A nanobody against a possible tRNA binding domain-containing protein from Hepatospora eriocheir

A proline sits just ahead of a helix on this target, a possible tRNA binding domain-containing protein from Hepatospora eriocheir. The starting nanobody meets its ring with both CDR1 and CDR2. All the complexes here are models, and every binding outcome is predicted from them rather than measured.

Target sequence: MSFDDICKQNLYKFINQCGLCYRTLPISLIITFIYTCNQKLDCNEVLTSKEIEDMNLVIKGDTDLNNFLYLIPKVTRICFYNIYDGHLNVIEQAFLAGVGLQMKSINEVAKEINYSSMGTIRLFQEIFKKTLKK

Starting nanobody: QVQLQESGGGLVQAGGSLRLSCAASGRTISTYDVAWFRQTPGKEREFVAAILASGGSTLYADSVKGRLTISRGNAKNTVSLQMNVLKPDDTAVYYCAAMRLSDGRFDQYWGQGTQVTVSS

Modelled complex:
């Protein structure tokens, strides 16, 4: 079993243990559980040409992030399966966990972690840039 | 710096009760989310229950719902796990963790664990 497979199993087991309640868990707890996978992983997830194009539109700033929220769950899986990158700061990890795993709104996550929602577009632009460098 | 110490573990017969305690030293953990996890040998650590810093809301894994109750002590530097109607499947080392994600900082502390053994 690859280290990637172990990491995926741990995440899915945590979600399954919580059932639908995982959406009410604090983000701090979600990140704590994900962090139980201590070894560097390479992610097998592959972005399609359409996904890359849409991510670049968000990075350019020519579009509303709300039109491209469909990207966030896959970006979250890529980022959390690749612990070695270490390029994501804790705020970026919190928004990915809350939005991409728990399906919280951006405003709900900002409130939970006491962070201004004013800068979230730039935050996701940085996350997408980091994801495309993979 | 926060240090966490679990206590209250031991051997109990099935159907019995135990009360675990997680005591913090250093700074207070009233602003931290606190959770209990458990682990059996050869298996991964499993979520049991949490009590949130904000509002004191509680969360439980489906496997323990209705049997376990998490609470904070009056002095706000302890968290307790009341365990009722214990089953052999509850046998594990129980760990407490304190977590706070706020203002660009993530603080996380773990206790050393306390053994709970439920005999048939």
């Amino acid at each position: 079993m690859s280290f990637d497979d172990i990491c995926k199993q741990n995440l899915y087991k945590f979600i399954n243990q919580c059932g639908l309640c995982y959406r009410t868990l604090p983000i701090s707890l979600i990140i704590t559980f994900i962090y139980t996978c201590n070894q560097k992983l390479d992610c097998n997830e592959v972005l399609t040409s359409k996904e890359i194009e849409d991510m670049n539109l968000v990075i350019k700033g020519d579009t509303d992030l709300n039109n491209f929220l469909y990207l966030i769950p896959k970006v979250t899986r890529i980022c959390f399966y690749n612990i070695y990158d270490g390029h994501l700061n804790v705020i970026e990890q919190a928004f990915l966990a809350g939005v991409g795993l728990q399906m919280k709104s951006i405003n709900e996550v900002a409130k939970e972690i006491n962070y201004s929602s004013m800068g979230t577009i730039r935050l996701f632009q940085e996350i997408f840039k980091k994801t495309l460098k993979k | 710096q926060v240090q966490l110490q679990e206590s209250g573990g031991g051997l109990v017969q099935a159907g019995g009760s135990l009360r675990l305690s997680c005591a913090a030293s250093g700074r207070t953990i009233s602003t931290y989310d606190v959770a209990w996890f458990r682990q059996t040998p050869g298996k991964e650590r499993e979520f049991v229950a949490a009590i949130l810093a904000s509002g004191g809301s509680t969360l439980y894994a489906d496997s323990v719902k209705g049997r376990l109750t998490i609470s904070r002590g009056n002095a706000k530097n302890t968290v307790s796990l009341q365990m009722n109607v214990l089953k052999p499947d509850d046998t594990a080392v129980y760990y407490c963790a304190a977590m706070r994600l706020s203002d660009g900082r993530f603080d996380q502390y773990w206790g050393q664990g306390t053994q709970v053994t439920v005999s048939s």

Numbering runs sequentially along each chain and follows no antibody scheme. The proline is target P26, contacted by binder D33 and L52. In the binder's CDR3, M99 lies against target S28, L29 and T32, while L101 reaches a mostly hydrophobic patch formed by target I27, S28, A94 and I113. Binder F106 covers target S28, I31 and V90, and binder Q108 hydrogen-bonds to target T32. The framework takes part too, with F47 against target F14, C18 and L29, and E44 in a salt bridge with target K13. This design is the first running best.

Trial 1 evaluates L59A, L101R and G104L, which together are predicted to hurt binding badly. The variant has no reliable pose, so its contacts cannot be read. Putting a charge where L101 meets hydrophobic side chains is a plausible cause, but trimming the leucine that touches target L25, or enlarging the glycine near target V90 and I91, could also matter.

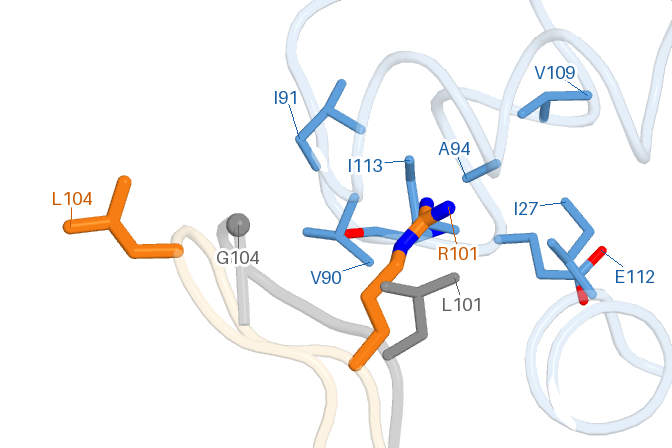
L101R and G104L laid onto the earlier pose, with old side chains gray, new ones orange, and target residues including I27, V90, I91 and I113 blue. Only one of the repeated predictions is pictured each time, with dashes for its possible hydrogen bonds; the text follows the consensus of the predictions, so the two can differ.

Trial 2 tests D33H, S102A and R105K, and this binder is expected to bind about as strongly as the running best. Histidine keeps the contact with target P26 but gives up the aspartate's hydrogen bond to target S28, and binder F47 leaves target L29. The other two positions only graze the target to begin with. The starting design stays.

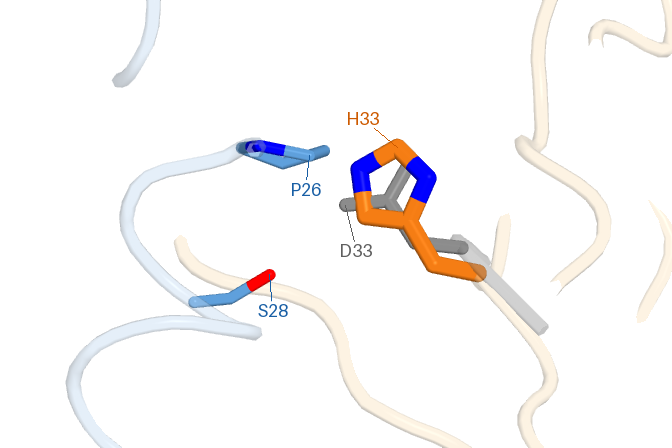
D33H beside target P26 and S28.

In trial 3, the predicted interface for L101F, F106L and Q108R is better than that of the running best. F101 keeps the leucine's partners and adds target I31 and V90, suggesting that the ring fills the hydrophobic patch more completely. The smaller L106 releases target I31, while R108 preserves the hydrogen bond to target T32. The framework gains contacts with target F33 and T36, although binder F47 loses target L29 and binder D103 loses its backbone hydrogen bond to target I113. No edit can take sole credit, and all three are carried forward.

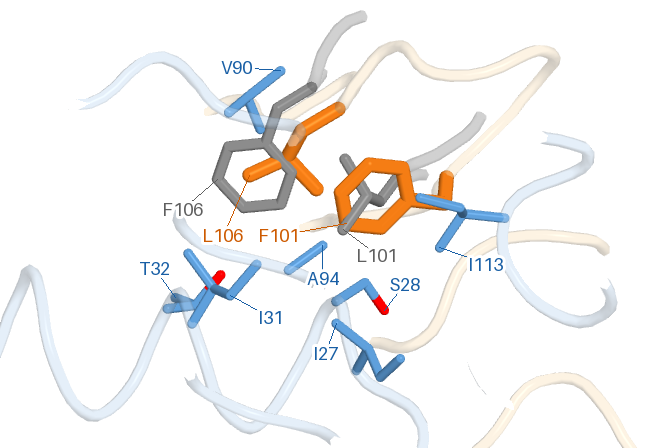
L101F and F106L among target I27, S28, I31, V90, A94 and I113.

Trial 4 evaluates F101L, D103G and R108Q, which sharply weaken predicted binding. Back as leucine, binder residue 101 no longer reaches target I31, V90 or A94. G103 cannot make the side-chain hydrogen bond to target N114, and it takes over from binder G104 in bonding to the backbone of target I113. Q108 still bonds to target T32. Poorer filling of the patch is a reasonable explanation, though it is not isolated here.

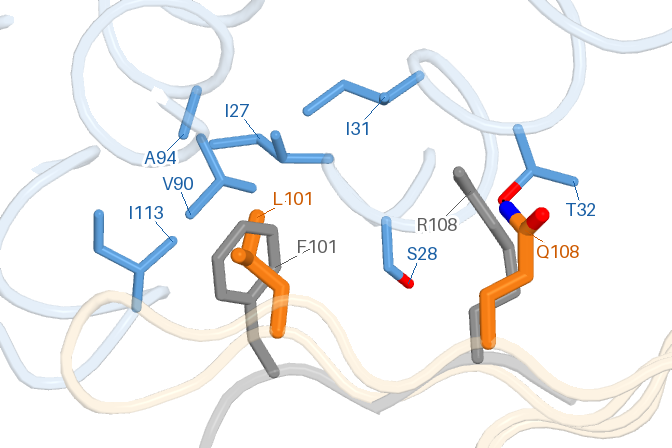
F101L and R108Q with target I27, I31, T32, V90, A94 and I113.

Trial 5 tests D33G alone, and modelled binding is about as strong as in the running best. Removing the side chain removes both the packing against target P26 and the hydrogen bond to target S28. The aspartate apparently contributes little overall, perhaps because its contacts only just repay the cost of stripping water from a carboxylate. The edit is not kept.

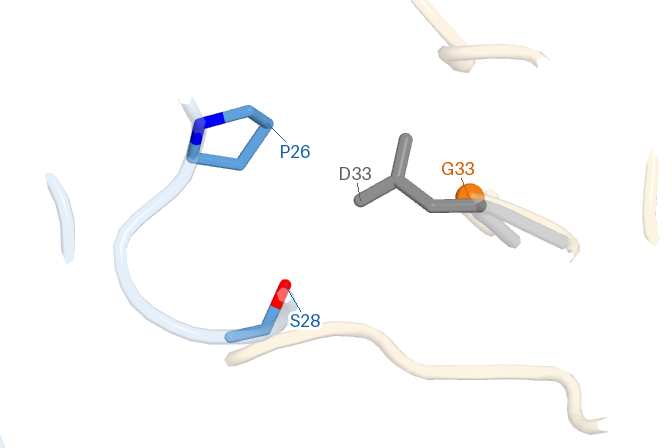
D33G next to target P26 and S28.

For R108M, trial 6, the computed interface is far worse than the running best's. Methionine still lies against target T32 but loses the hydrogen bond. Further along CDR3, the bonds from D103 to target N114 and from G104 to target I113 also disappear, as does the framework contact with target F33. Arginine may therefore help seat the whole loop.

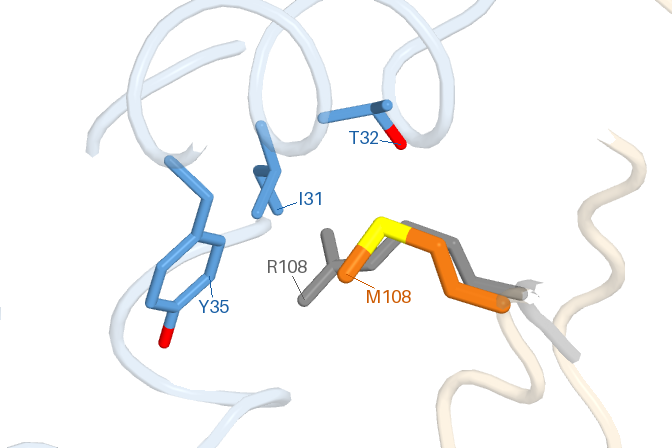
R108M near target I31, T32 and Y35.

Trial 7 evaluates R108Y, which is predicted to hurt binding. Tyrosine rests on target T32 and Y35 without replacing the hydrogen bond, and the pose shifts. Binder F37 and R45 come off target T36 as the framework picks up target L25 and L29. As with methionine, new packing does not seem to compensate for the arginine's polar end.

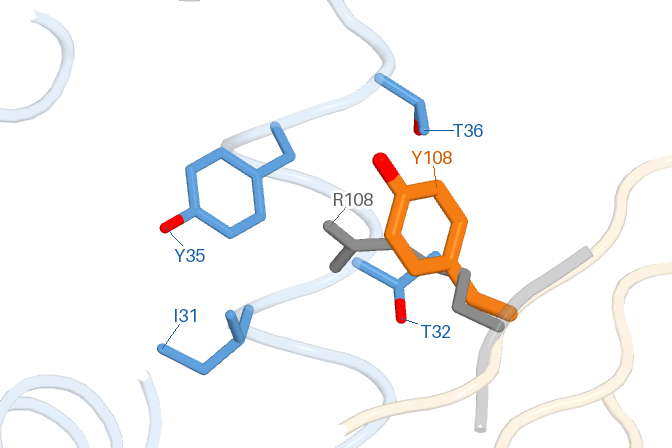
R108Y alongside target I31, T32, Y35 and T36.

Trial 8 tests F101P, giving a binder expected to bind far more weakly than the running best. No dependable pose emerges. Proline lacks the reach to span the patch from target I27 to V90, and it also restricts the backbone, so both lost packing and a distorted CDR3 are plausible.

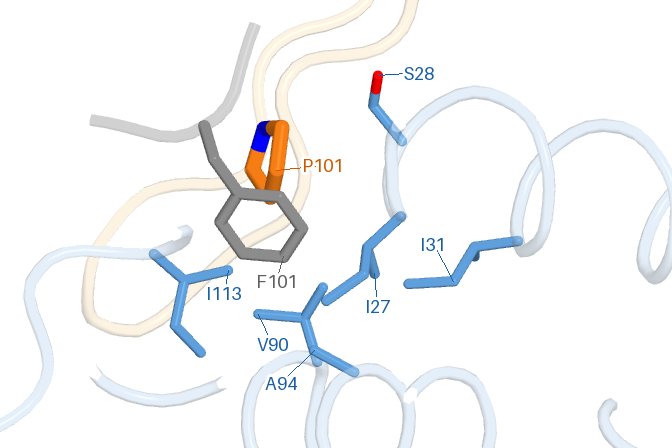
F101P with target I27, S28, I31, V90, A94 and I113.

With D33H alone in trial 9, the modelled interface improves on the running best, and the edit is carried forward. Histidine lies against target P26 and makes no hydrogen bond to target S28. Aromatic rings often stack well on proline, and a largely neutral imidazole should be easier to bury than a carboxylate. The same edit brings no gain in trial 2, so either its companions there or the earlier CDR3 may mask the benefit.

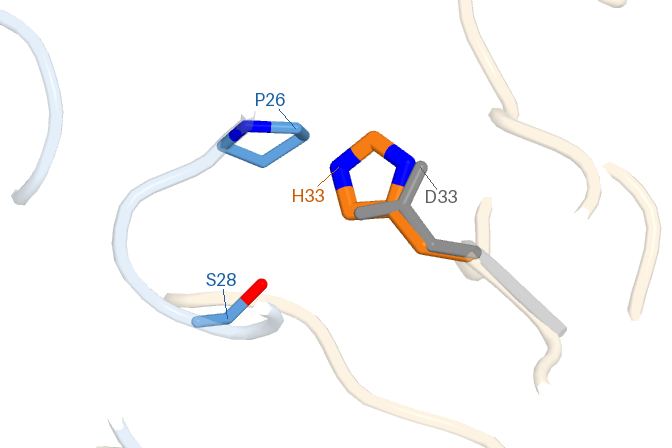
D33H with target P26 and S28.

Trial 10 evaluates H33M, which greatly reduces predicted binding. Methionine actually touches more of the target, adding S28 and L29 to P26. Elsewhere binder F47 trades target F33 for L29, binder A50 loses target L29, and binder F37 loses target T36. The flexible chain seems to win its local contacts at the expense of its neighbours' fit.

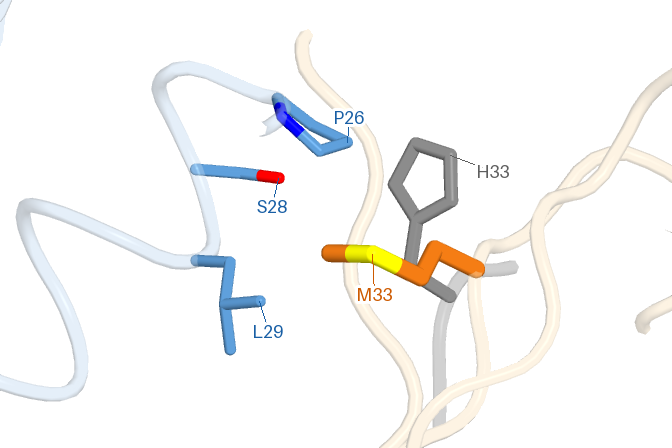
H33M beside target P26, S28 and L29.

Trial 11 combines L59A, F101Y and G104R, and this binder is predicted to bind more weakly than the running best. Alanine gives up the leucine's packing against target C18, L20 and L25. Tyrosine keeps most of the patch and hydrogen-bonds to the backbone of target V90, but loses target I31. R104 exchanges the glycine's backbone bond to target I113 for contacts with target I91 and Y115, and binder D103 loses its bond to target N114. Any of these losses could contribute.

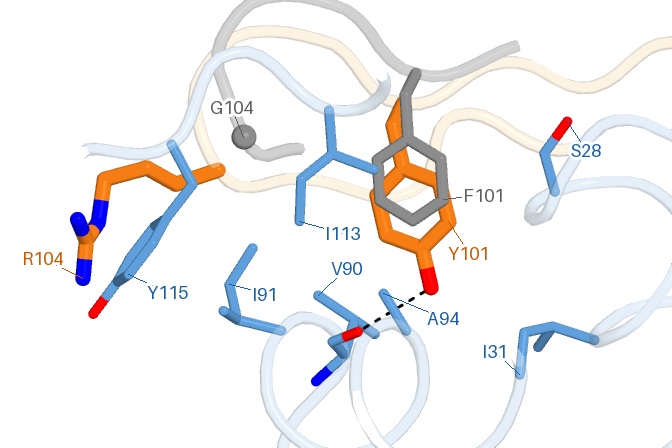
F101Y and G104R among target I31, V90, I91, I113 and Y115.

In trial 12, the computed interface for F101W, D103S and R108M is far worse than that of the running best. Tryptophan gains target I91 and loses target I31, serine drops the hydrogen bond to target N114, and methionine drops the one to target T32. Since R108M is very costly by itself in trial 6, this says little about tryptophan.

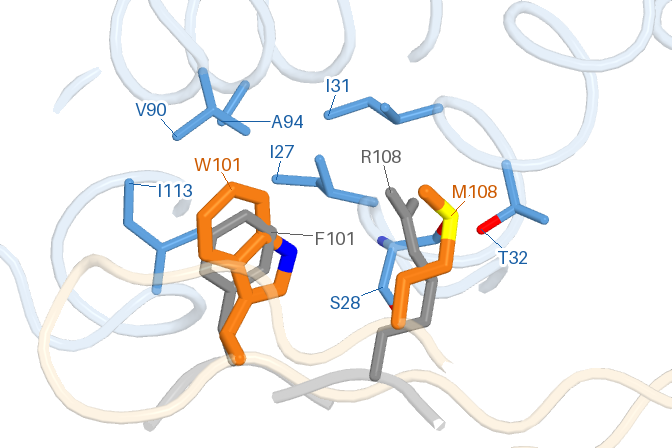
F101W and R108M with target I27, I31, T32, V90, A94 and I113.

Trial 13 evaluates R100Q, F101A and G104W, which are predicted to hurt binding severely. Binder residue 100 only brushes target S28 in either form. W104 retains the backbone bond to target I113, adds one to the backbone of target N114, and lies against target Y115. Alanine, however, leaves the hydrophobic patch almost empty, which probably outweighs those gains.

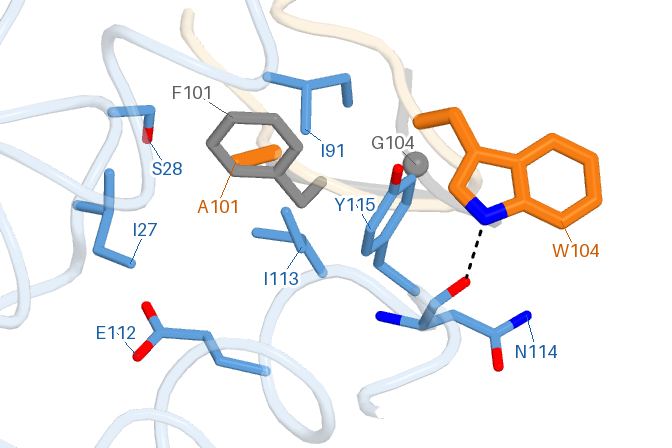
F101A and G104W near target I27, S28, I113, N114 and Y115.

Trial 14 tests F101L, D103G and D107L, and expected binding is much weaker than in the running best. Of the phenylalanine's partners, leucine keeps only target I113. G103 bonds to that residue's backbone instead of to target N114, while binder residue 107 makes no lasting contact before or after. This echoes trial 4 with R108 retained, casting suspicion on the two shared edits without separating them.

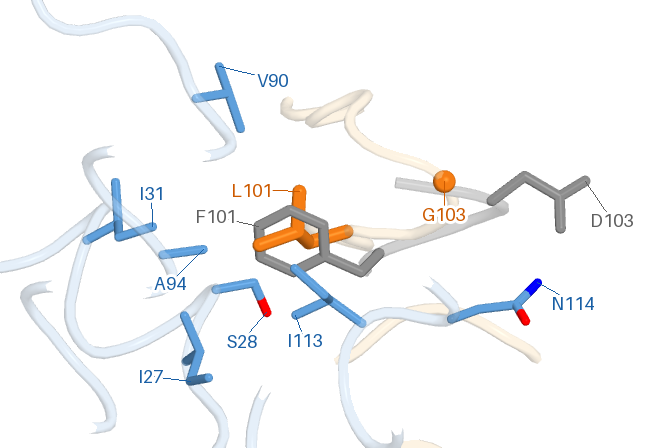
F101L and D103G with target I27, I31, V90, A94, I113 and N114.

For F101Q, trial 15, the predicted interface falls far below the running best. Glutamine hydrogen-bonds to target S28 and E112 and still touches target I113, but abandons target I27, I31, V90 and A94. Binder R108 also loses its bond to target T32. This single edit is good evidence that polar contacts at the rim cannot replace hydrophobic coverage of the patch.

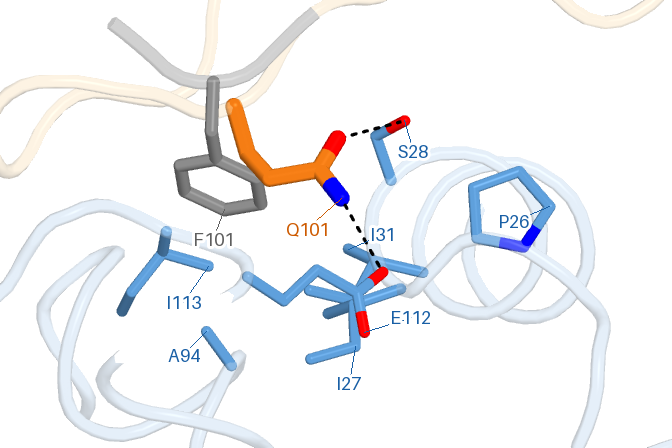
F101Q among target I27, S28, I31, A94, E112 and I113.

Trial 16 evaluates L52R, which weakens modelled binding. Arginine keeps the contact with target P26 and adds a hydrogen bond to the backbone of target T24, so the contacts do not explain the result. Immobilising a long, charged side chain may simply cost more than that bond returns.

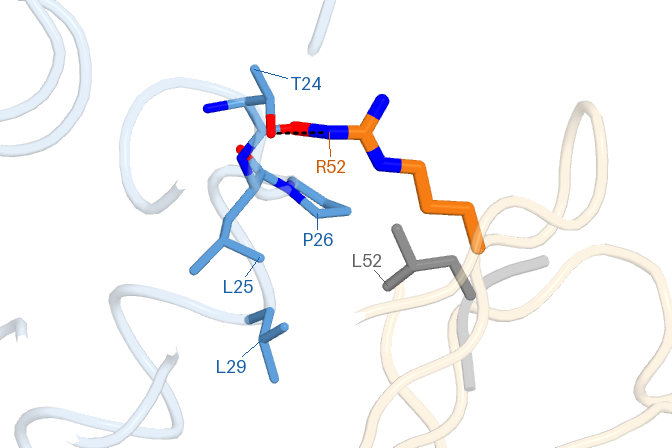
L52R beside target T24, L25, P26 and L29.

Trial 17 tests H33F, A35D and G104Y, and the binder is expected to bind far more weakly than the running best. It cannot be placed reliably on the target. A35D introduces a charge close to hydrophobic target L29, which looks unfavorable, but the larger ring by target P26 and the loss of a flexible glycine by target I113 are also candidates.

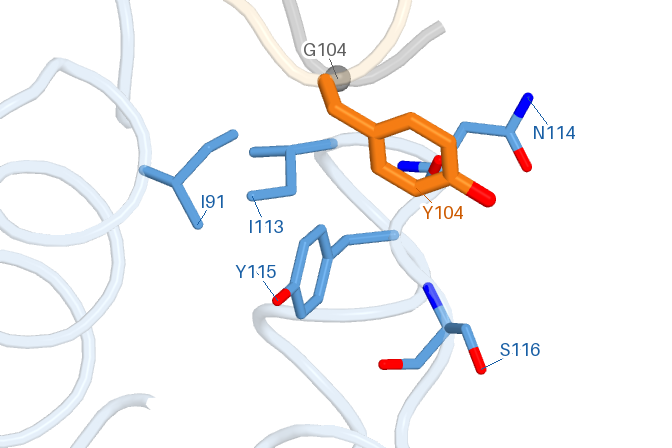
G104Y laid onto the earlier pose, near target I91, I113, N114, Y115 and S116.

In trial 18, the computed interface for H33L, A50W and R108L is far worse than the running best's. Again there is no trustworthy pose to inspect. Tryptophan may be too large where alanine meets target L29, and the leucines remove both the ring against target P26 and the group that hydrogen-bonds to target T32.

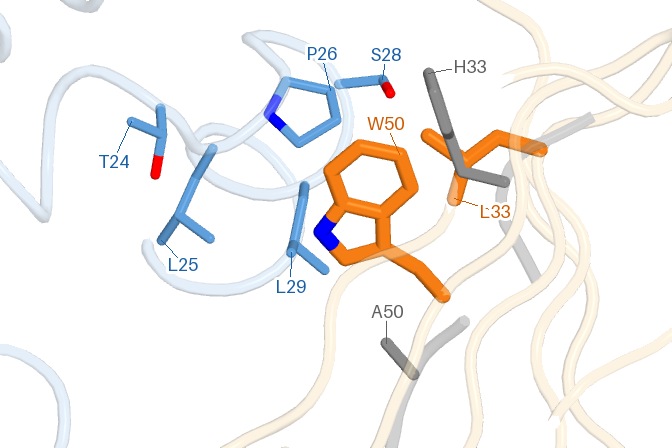
A50W and H33L laid onto the earlier pose, with target T24, L25, P26, S28 and L29.

The best design overall comes from trial 9 and carries D33H, L101F, F106L and Q108R. It is predicted to bind far better than the start, with moderate confidence in its modelled interface.

Final nanobody: QVQLQESGGGLVQAGGSLRLSCAASGRTISTYHVAWFRQTPGKEREFVAAILASGGSTLYADSVKGRLTISRGNAKNTVSLQMNVLKPDDTAVYYCAAMRFSDGRLDRYWGQGTQVTVSS

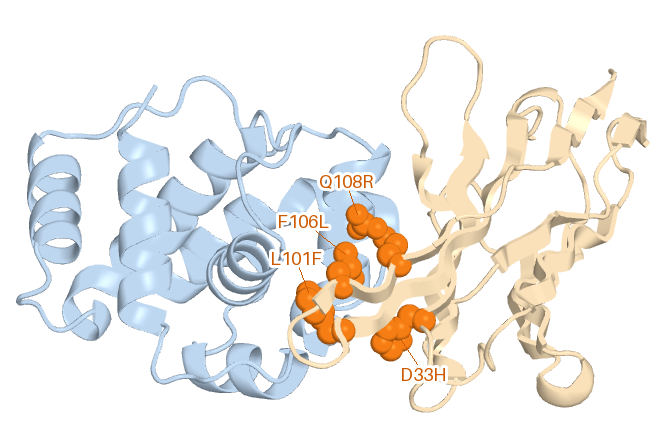
The final complex, with the target pale blue, the binder pale orange, and side chains that differ from the start as orange spheres.

The predictions favor a binder that covers the target's hydrophobic patch and keeps polar contacts around it. At binder position 101, that means a phenylalanine spanning target I27, S28, I31, V90, A94 and I113. At binder 108 they favor arginine, hydrogen-bonded to target T32, over methionine or tyrosine. At binder 33 they favor histidine against target P26 over aspartate, glycine or methionine, and at binder 52 leucine over arginine.

The evidence is less direct for keeping binder D103 and G104, which bond to target N114 and I113, binder L59 against target C18, L20 and L25, and small side chains at binder 35 and 50, since these change only in combinations. The clearest things to avoid are proline or a polar chain such as glutamine at binder 101, a hydrophobic replacement at binder 108, and extra local contacts that unseat the framework from target F33 and T36.